Mutating a nanobody against a Lautropia mirabilis RelE/ParE toxin

The target is a type II toxin-antitoxin system RelE/ParE family toxin from Lautropia mirabilis.

Target sequence: MKRKTLKVVYSQAAVESISDIVSYCRREFGVSVGRRVRAEFDAVRLLLAQFHYLCPTIERGSVYRKFITAGKNTIVYRFDPIGTEDRILIVAVFSAGTNIDYSDIID

Starting nanobody, numbered sequentially along the chain: QVQLVESGGGLVQPGGSLRLSCAASGITFSTSFLGWYRQAPGKQRELVARSFPGGSTSYADSVKGRFTISRDNDKSTVYLQMNSLKPEDTAVYYCNIISVGAGAARVSNSWGQGTQVTVSS

In silico complex, binder last:
Amino acid sequence: MKRKTLKVVYSQAAVESISDIVSYCRREFGVSVGRRVRAEFDAVRLLLAQFHYLCPTIERGSVYRKFITAGKNTIVYRFDPIGTEDRILIVAVFSAGTNIDYSDIID
Amino acid sequence: QVQLVESGGGLVQPGGSLRLSCAASGITFSTSFLGWYRQAPGKQRELVARSFPGGSTSYADSVKGRFTISRDNDKSTVYLQMNSLKPEDTAVYYCNIISVGAGAARVSNSWGQGTQVTVSS
């Protein structure tokens, strides 16, 4: 099954969350762990660009989907058809162990 | 290049069980989408089960409660345990792995050659 490779765009909040998670992991567990966590996020971007439709929705009927990394970080995203080209918008990233309240996701 | 080898298919009676295996090399298994698909004669290939990065799973309605997908990251192997088999489960079963290869900046989408499962008295 062939799928179009989509542009992946990050909200400012998602960018900040990723940076915070990587920095925390580097500080608490060492440079190699921080590097692995960053690589996990980089791989997710590549996977979602082509295979965004595979992940489950955050709840029935939602336009938002979630990807959970090996390190148990949660990436919330959606397909975004607005504008001149289709894209994937990563709207939020939550660190491992967070009690996620999906009602906080703003369209 | 990712290489996939399926095994475990065969002929079983209705109500029987089989365990399919798919061994892979050349990928980071923990960040991969792992899946089993099947194709019966004259039909389109359909998803049977998927294991997501992070550990969650999903199943086709027709197999829920009877089939279980699992993964062994140390052996780079995905399994499909098939219980309470029905004649309708007769198909060629394919494993599918979608991943980012070690040291590669691109996604791979790899398929096995398939293993036949036949449920017949």

All structures and binding outcomes here are computed rather than measured.

The first trial changes the binder's Phe52 to Tyr in CDR2, where the ring rests against the target's Leu54, Cys55 and Pro56. The resulting complex is likely about as tight as the starting one, which stays the working design. Tyrosine keeps Cys55 and Pro56 and hydrogen bonds to the Leu54 backbone, perhaps gaining only enough to pay for shedding water.

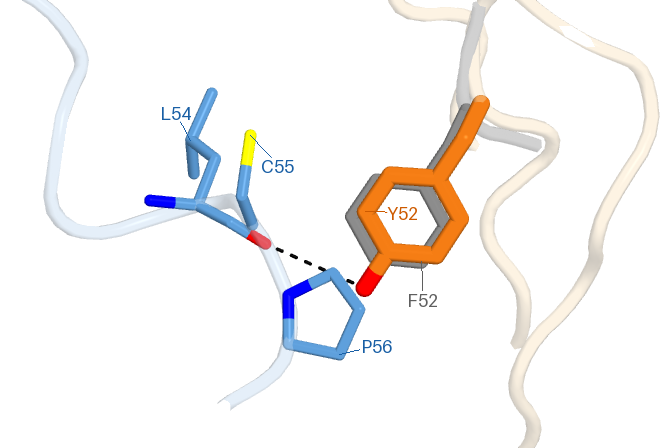
Phe52 to Tyr beside the target's Leu54, Cys55 and Pro56, with the old side chain gray, the new one orange and target residues blue. The close-ups each come from a single predicted structure, whose polar contacts are dashed; the discussion ignores those that don't recur across predictions.

Next is Gly54 to Trp, also in CDR2. The glycine's backbone hydrogen bonds to the target's Lys72 and Ile68 backbone. This binder is predicted to outperform the working design, and replaces it. Those bonds go, but the indole lies across the target's Cys55, Pro56, Phe67 and Ile68, probably burying enough nonpolar surface to compensate. The binder's Ile98 also gains target Leu54, while its Pro53 and Val100 lose target Phe67 and Leu46, respectively.

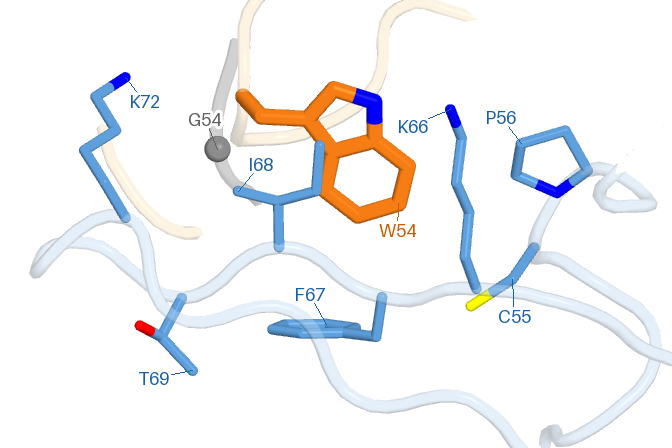
Gly54 to Trp with the target's Cys55, Pro56, Phe67, Ile68 and Lys72.

Trial 3 combines Trp54 to Leu with Val100 to Leu and Val107 to Lys in CDR3. Besides that indole patch, this involves the target's Ala43 and Leu47 under Val100, and its Leu46, Leu47, Gln50 and Phe51 around Val107. The predicted consequence for complex formation is a large loss. No reliable binding arrangement emerges. A charged lysine on so greasy a surface is a plausible culprit, though any of the three could contribute.

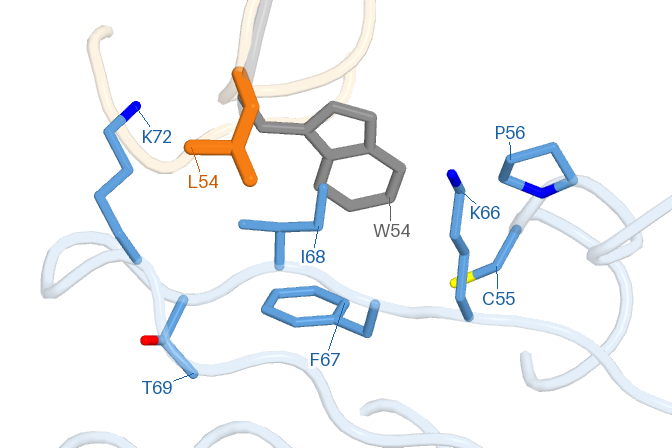
Trp54 to Leu, overlaid on the earlier design's pose, near the target's Cys55, Pro56, Phe67 and Ile68.

Trial 4 changes Ile98 to Ser, at a CDR3 position touching the target's Phe51 and Leu54. Afterward, the binder is expected to hold on far more loosely than the working design. The model cannot place it with confidence. A small polar serine probably leaves a gap where isoleucine covered hydrophobic side chains.

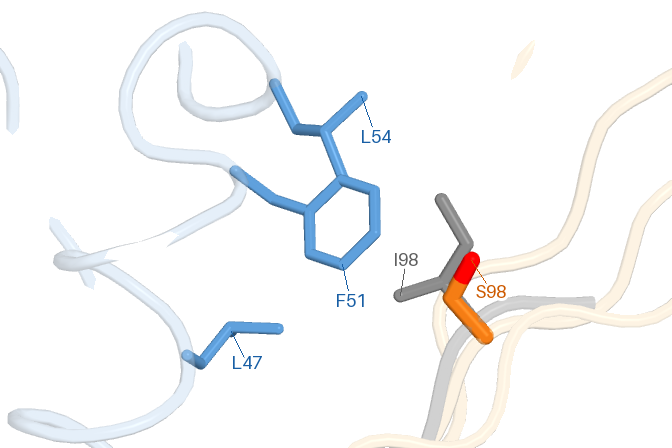
Ile98 to Ser, overlaid on the earlier design's pose, with the target's Leu47, Phe51 and Leu54.

Trial 5 pairs Phe52 to Val with Ala105 to Asp in CDR3. The phenylalanine now sits on the target's Cys55 and Pro56, and the alanine grazes its Leu46. The complex is likely tighter than with the working design, so both mutations carry forward. Val52 only brushes the target's Leu54 and Pro56, and Asp105 stays peripheral. The binder's Trp54 and Ala102 pick up target Lys66 and Ala39, respectively, while Val100 loses target Leu47. The loops may settle better, but the contacts don't single out either mutation.

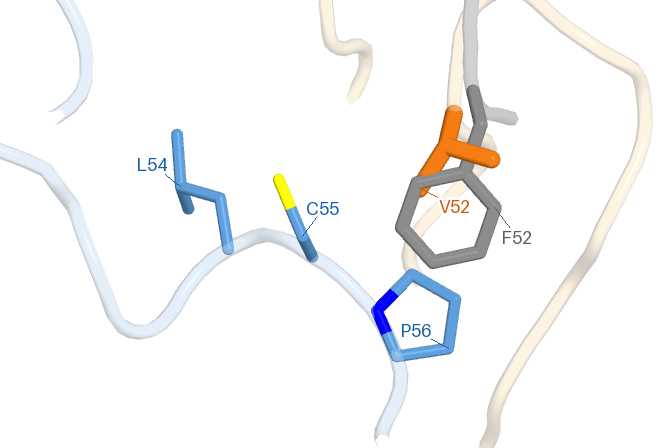
Phe52 to Val beside the target's Leu54, Cys55 and Pro56.

Trial 6 makes Ser56 to Thr in CDR2, Asp105 to Gly and Val107 to Thr. The first two residues skim the target's Pro56 and Leu46, respectively, while Val107 nestles against its Leu46, Leu47 and Phe51. This binder is predicted to underperform the working design badly. Thr56 and Gly105 remain marginal. Thr107 hydrogen bonds to the target's Gln50 but gives up Leu47, which the binder's Val100 regains. A hydroxyl may suit this oily patch poorly, and glycine may also loosen the loop.

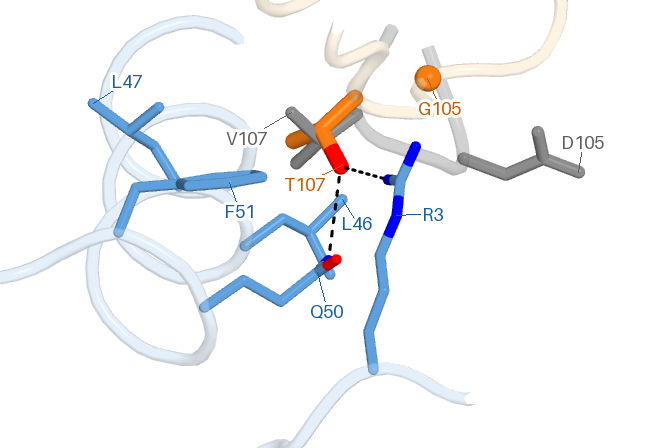
Val107 to Thr and Asp105 to Gly near the target's Leu46, Leu47, Gln50 and Phe51.

Trial 7 has Phe33 to Tyr in CDR1 and Val107 to Pro. Phe33 sits among the target's Leu47, Leu54, Cys55 and Phe67, next to the patch Val107 covers. For complex formation, the prediction is a steep loss. There is no trustworthy pose to inspect. Burying a hydroxyl could be costly, as could proline's restriction of the CDR3 backbone.

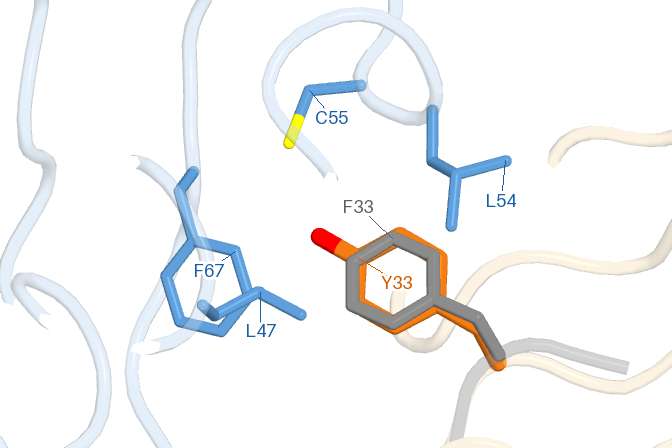
Phe33 to Tyr among the target's Leu47, Leu54, Cys55 and Phe67.

Trial 8 brings Thr31 to Met in CDR1, Trp54 to Gly and Arg106 to Glu in CDR3. Thr31 and Arg106 hardly reach the target's Ala70 and Leu46, respectively, whereas Trp54 spans its Cys55, Pro56 and Lys66 through Ile68. With these mutations, the binder is expected to hold on more tightly, and it becomes the working design. Met31 extends over the target's Glu40, Phe67, Thr69 and Ala70, while Gly54 and Glu106 make only glancing contact. The binder's Pro53 recovers target Phe67 and Val100 recovers target Leu46 and Leu47, though Ile98 and Ala102 lose their earlier gains. Methionine's long nonpolar chain may help offset the missing indole.

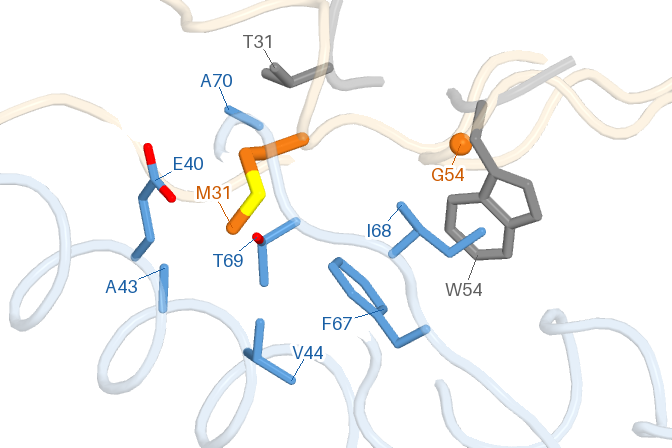
Thr31 to Met and Trp54 to Gly with the target's Glu40, Phe67, Ile68, Thr69 and Ala70.

Trial 9 tries Val100 to Phe and Glu106 to Trp. The valine lies against the target's Ala43, Leu46 and Leu47, and the glutamate just skims Leu46. The complex is likely looser than with the working design. Phe100 keeps only Ala43, and Trp106 adds no real contact. The ring may be too bulky to sit against this helix as valine does, although the two mutations aren't separated.

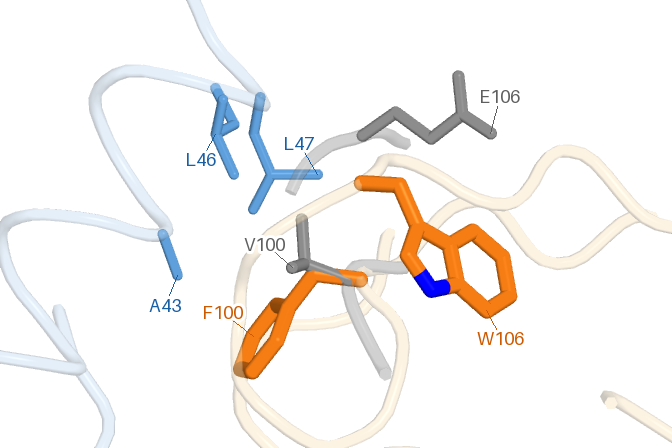
Val100 to Phe and Glu106 to Trp by the target's Ala43, Leu46 and Leu47.

Trial 10 is Ser30 to Arg, at a CDR1 position with only a faint contact to the target's Ala70. The binder is predicted to perform like the working design, which is retained. Arginine leans more fully on Ala70, but a small contact at the rim probably counts for little.

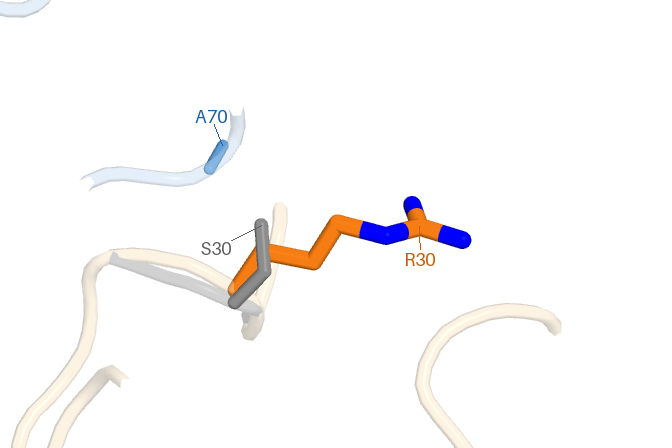
Ser30 to Arg next to the target's Ala70.

Trial 11 combines Ser56 to Asp with Asn109 to Gln in CDR3. The serine grazes the target's Pro56, and the asparagine rests on its Phe51. The computed effect on complex formation is essentially nil, so neither is kept. Asp56 moves onto Pro56 while Gln109 nearly leaves Phe51. These changes may cancel, or both may be minor.

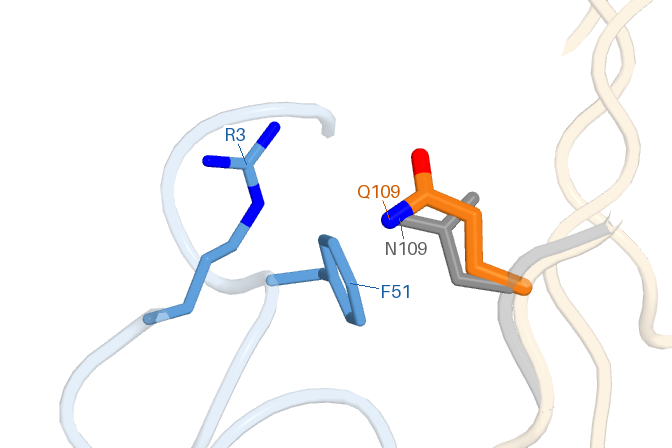
Asn109 to Gln near the target's Arg3 and Phe51.

Trial 12 changes Asn109 to Thr alone, again at the target's Phe51. The binder is expected to hold on about as tightly as the working design, which stays. Threonine also scarcely reaches the ring, suggesting that this contact contributes little.

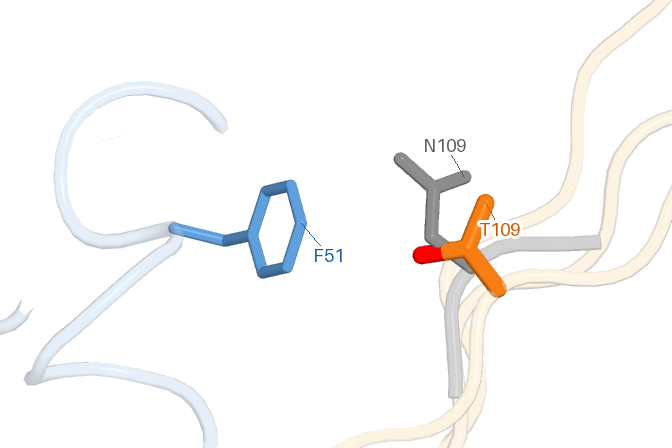
Asn109 to Thr beside the target's Phe51.

Trial 13 makes Arg50 to Tyr in CDR2, with Val100 to Pro and Ala104 to Leu in CDR3. Arg50 lies on the target's Leu54, Val100 covers its Ala43, Leu46 and Leu47, and Ala104 brushes Leu46. The complex is likely much looser than with the working design. Tyr50 keeps Leu54 and hydrogen bonds to its backbone, but Pro100 loses Leu46 and Leu104 finds no lasting contact. Proline may distort CDR3, though the blame can't be assigned.

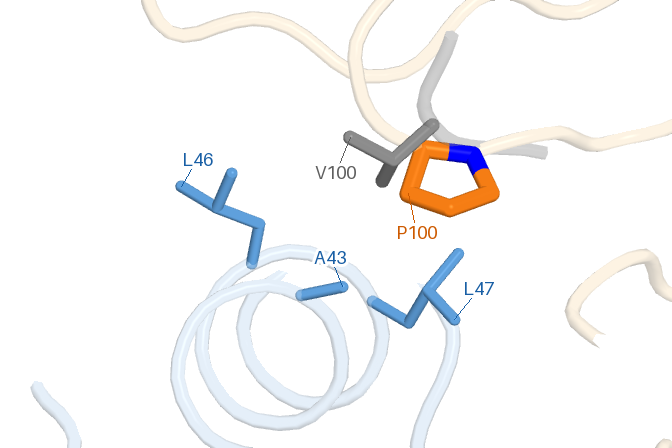
Val100 to Pro against the target's Ala43, Leu46 and Leu47.

Trial 14 is Phe33 to Ser, replacing the ring that sits among the target's Leu47, Leu54, Cys55 and Phe67. This binder is predicted to fall far short of the working design. No convincing pose is found. Serine presumably leaves a hole in the hydrophobic center of the interface.

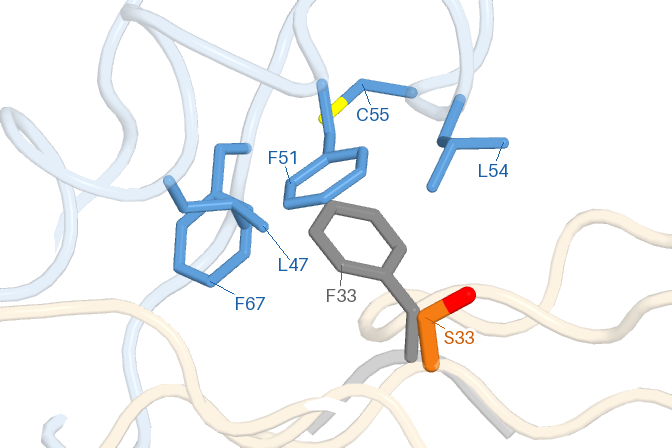
Phe33 to Ser with the target's Leu47, Phe51, Leu54, Cys55 and Phe67.

Trial 15 combines Phe33 to Leu at that same site with Ser56 to Arg, near the target's Pro56, and Ile98 to Met, on its Phe51. The predicted result for complex formation is a large loss. Leu33 touches the target's Phe51 and Leu54 but abandons Leu47, Cys55 and Phe67. Met98 adds target Leu54, and Arg56 reaches target Pro56 but approaches the positive Lys66. Poorer filling and charge repulsion could both contribute.

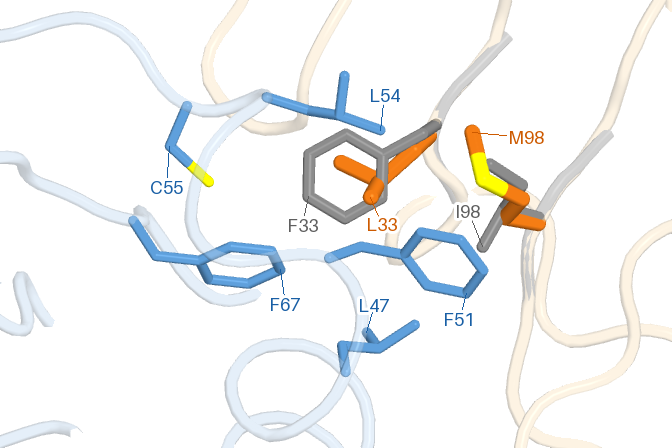
Phe33 to Leu and Ile98 to Met among the target's Leu47, Phe51, Leu54, Cys55 and Phe67.

Trial 16 changes Met31 to Thr, taking away the side chain that lies over the target's Glu40, Phe67, Thr69 and Ala70. The binder is then expected to hold on far more loosely than the working design. Threonine makes no stable contact, probably because it is too short. This single reversal shows how much the working design's predicted binding depends on the methionine.

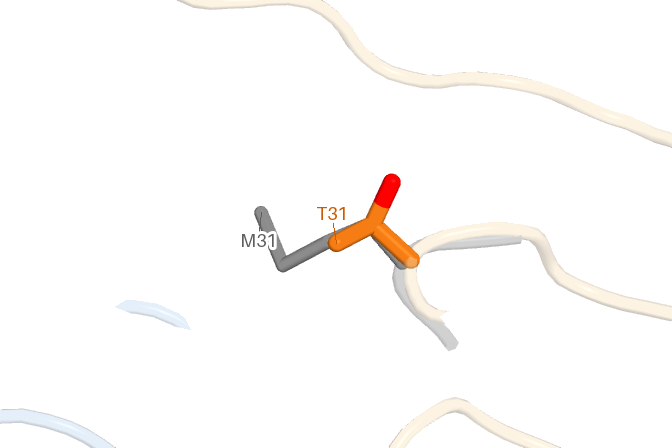
Met31 to Thr, with the old binder overlaid on the new pose and no target residue close enough to draw.

Trial 17 pairs Arg50 to Lys with Gly54 to Thr. Arg50 rests on the target's Leu54, and Gly54 skims its Ile68. The complex is likely far looser than with the working design. Lys50 nearly loses Leu54, while Thr54 meets the target's Pro56, Lys66, Phe67 and Ile68. Tryptophan was accommodated here earlier, so size alone is an unlikely explanation, and the contacts leave the cause open.

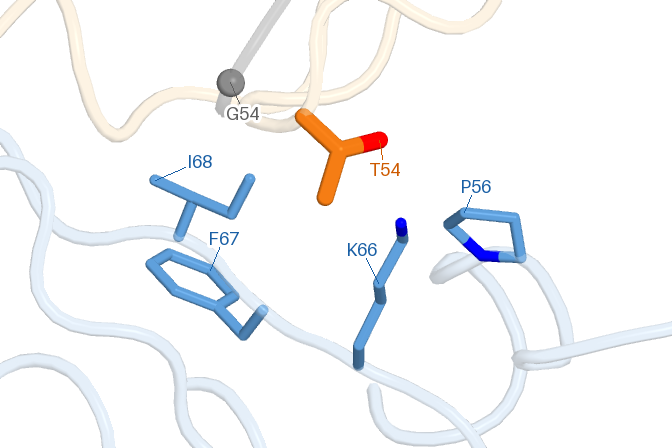
Gly54 to Thr with the target's Pro56, Lys66, Phe67 and Ile68.

Trial 18 makes Met31 to Ser, at the target's Glu40, Phe67, Thr69 and Ala70, and Glu106 to Arg, at the fringe of its Leu46. This binder is predicted to underperform the working design. Ser31 only brushes the target's Leu47, Phe67 and Ala70, and Arg106 remains peripheral. Lost methionine packing is the likely cause, though the contacts don't explain why the drop is milder than with threonine.

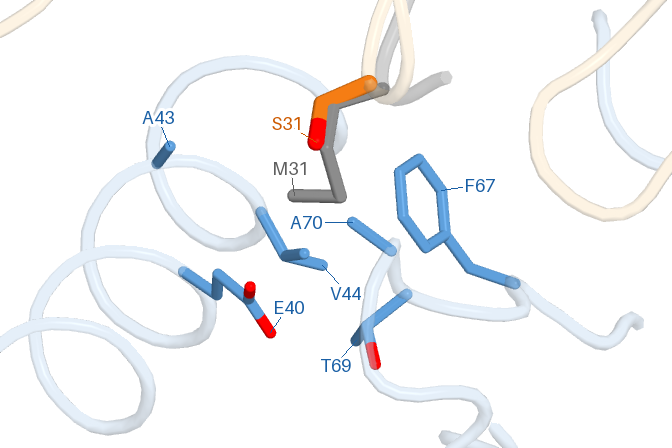
Met31 to Ser near the target's Glu40, Phe67, Thr69 and Ala70.

The best design overall comes from trial 8 and carries Thr31 to Met, Phe52 to Val, Ala105 to Asp and Arg106 to Glu, with Gly54 restored. Its interface is confidently modelled, and it is predicted to bind far better than the start.

Final sequence: QVQLVESGGGLVQPGGSLRLSCAASGITFSMSFLGWYRQAPGKQRELVARSVPGGSTSYADSVKGRFTISRDNDKSTVYLQMNSLKPEDTAVYYCNIISVGAGADEVSNSWGQGTQVTVSS

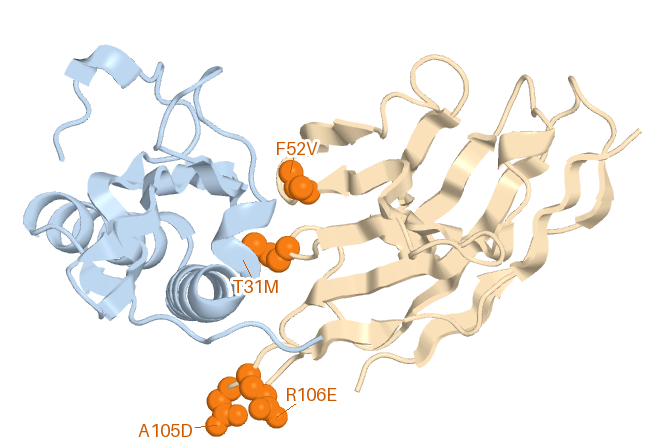
The final complex, with the target pale blue, the binder pale orange and side chains that differ from the start as orange spheres.

The predictions favor a binder that covers this target's hydrophobic face with well-fitted nonpolar side chains. The clearest requirements are Phe33 among the target's Leu47, Leu54, Cys55 and Phe67, a long Met31 reaching its Phe67, Thr69 and Ala70, and Ile98 on its Phe51. Making any one of these small and polar is predicted to cost heavily.

Compact valines at binder positions 100 and 107 appear to suit the target's Leu46 and Leu47 helix, and Arg50 seems worth keeping on its Leu54, though these were changed only in combinations. Binder position 54 can take glycine or tryptophan, depending on the other residues, while 30, 52 and 109 tolerate some variation. The predictions argue against proline or bulk at 100, proline or polar groups at 107, and trading away hydrophobic fit for an extra hydrogen bond.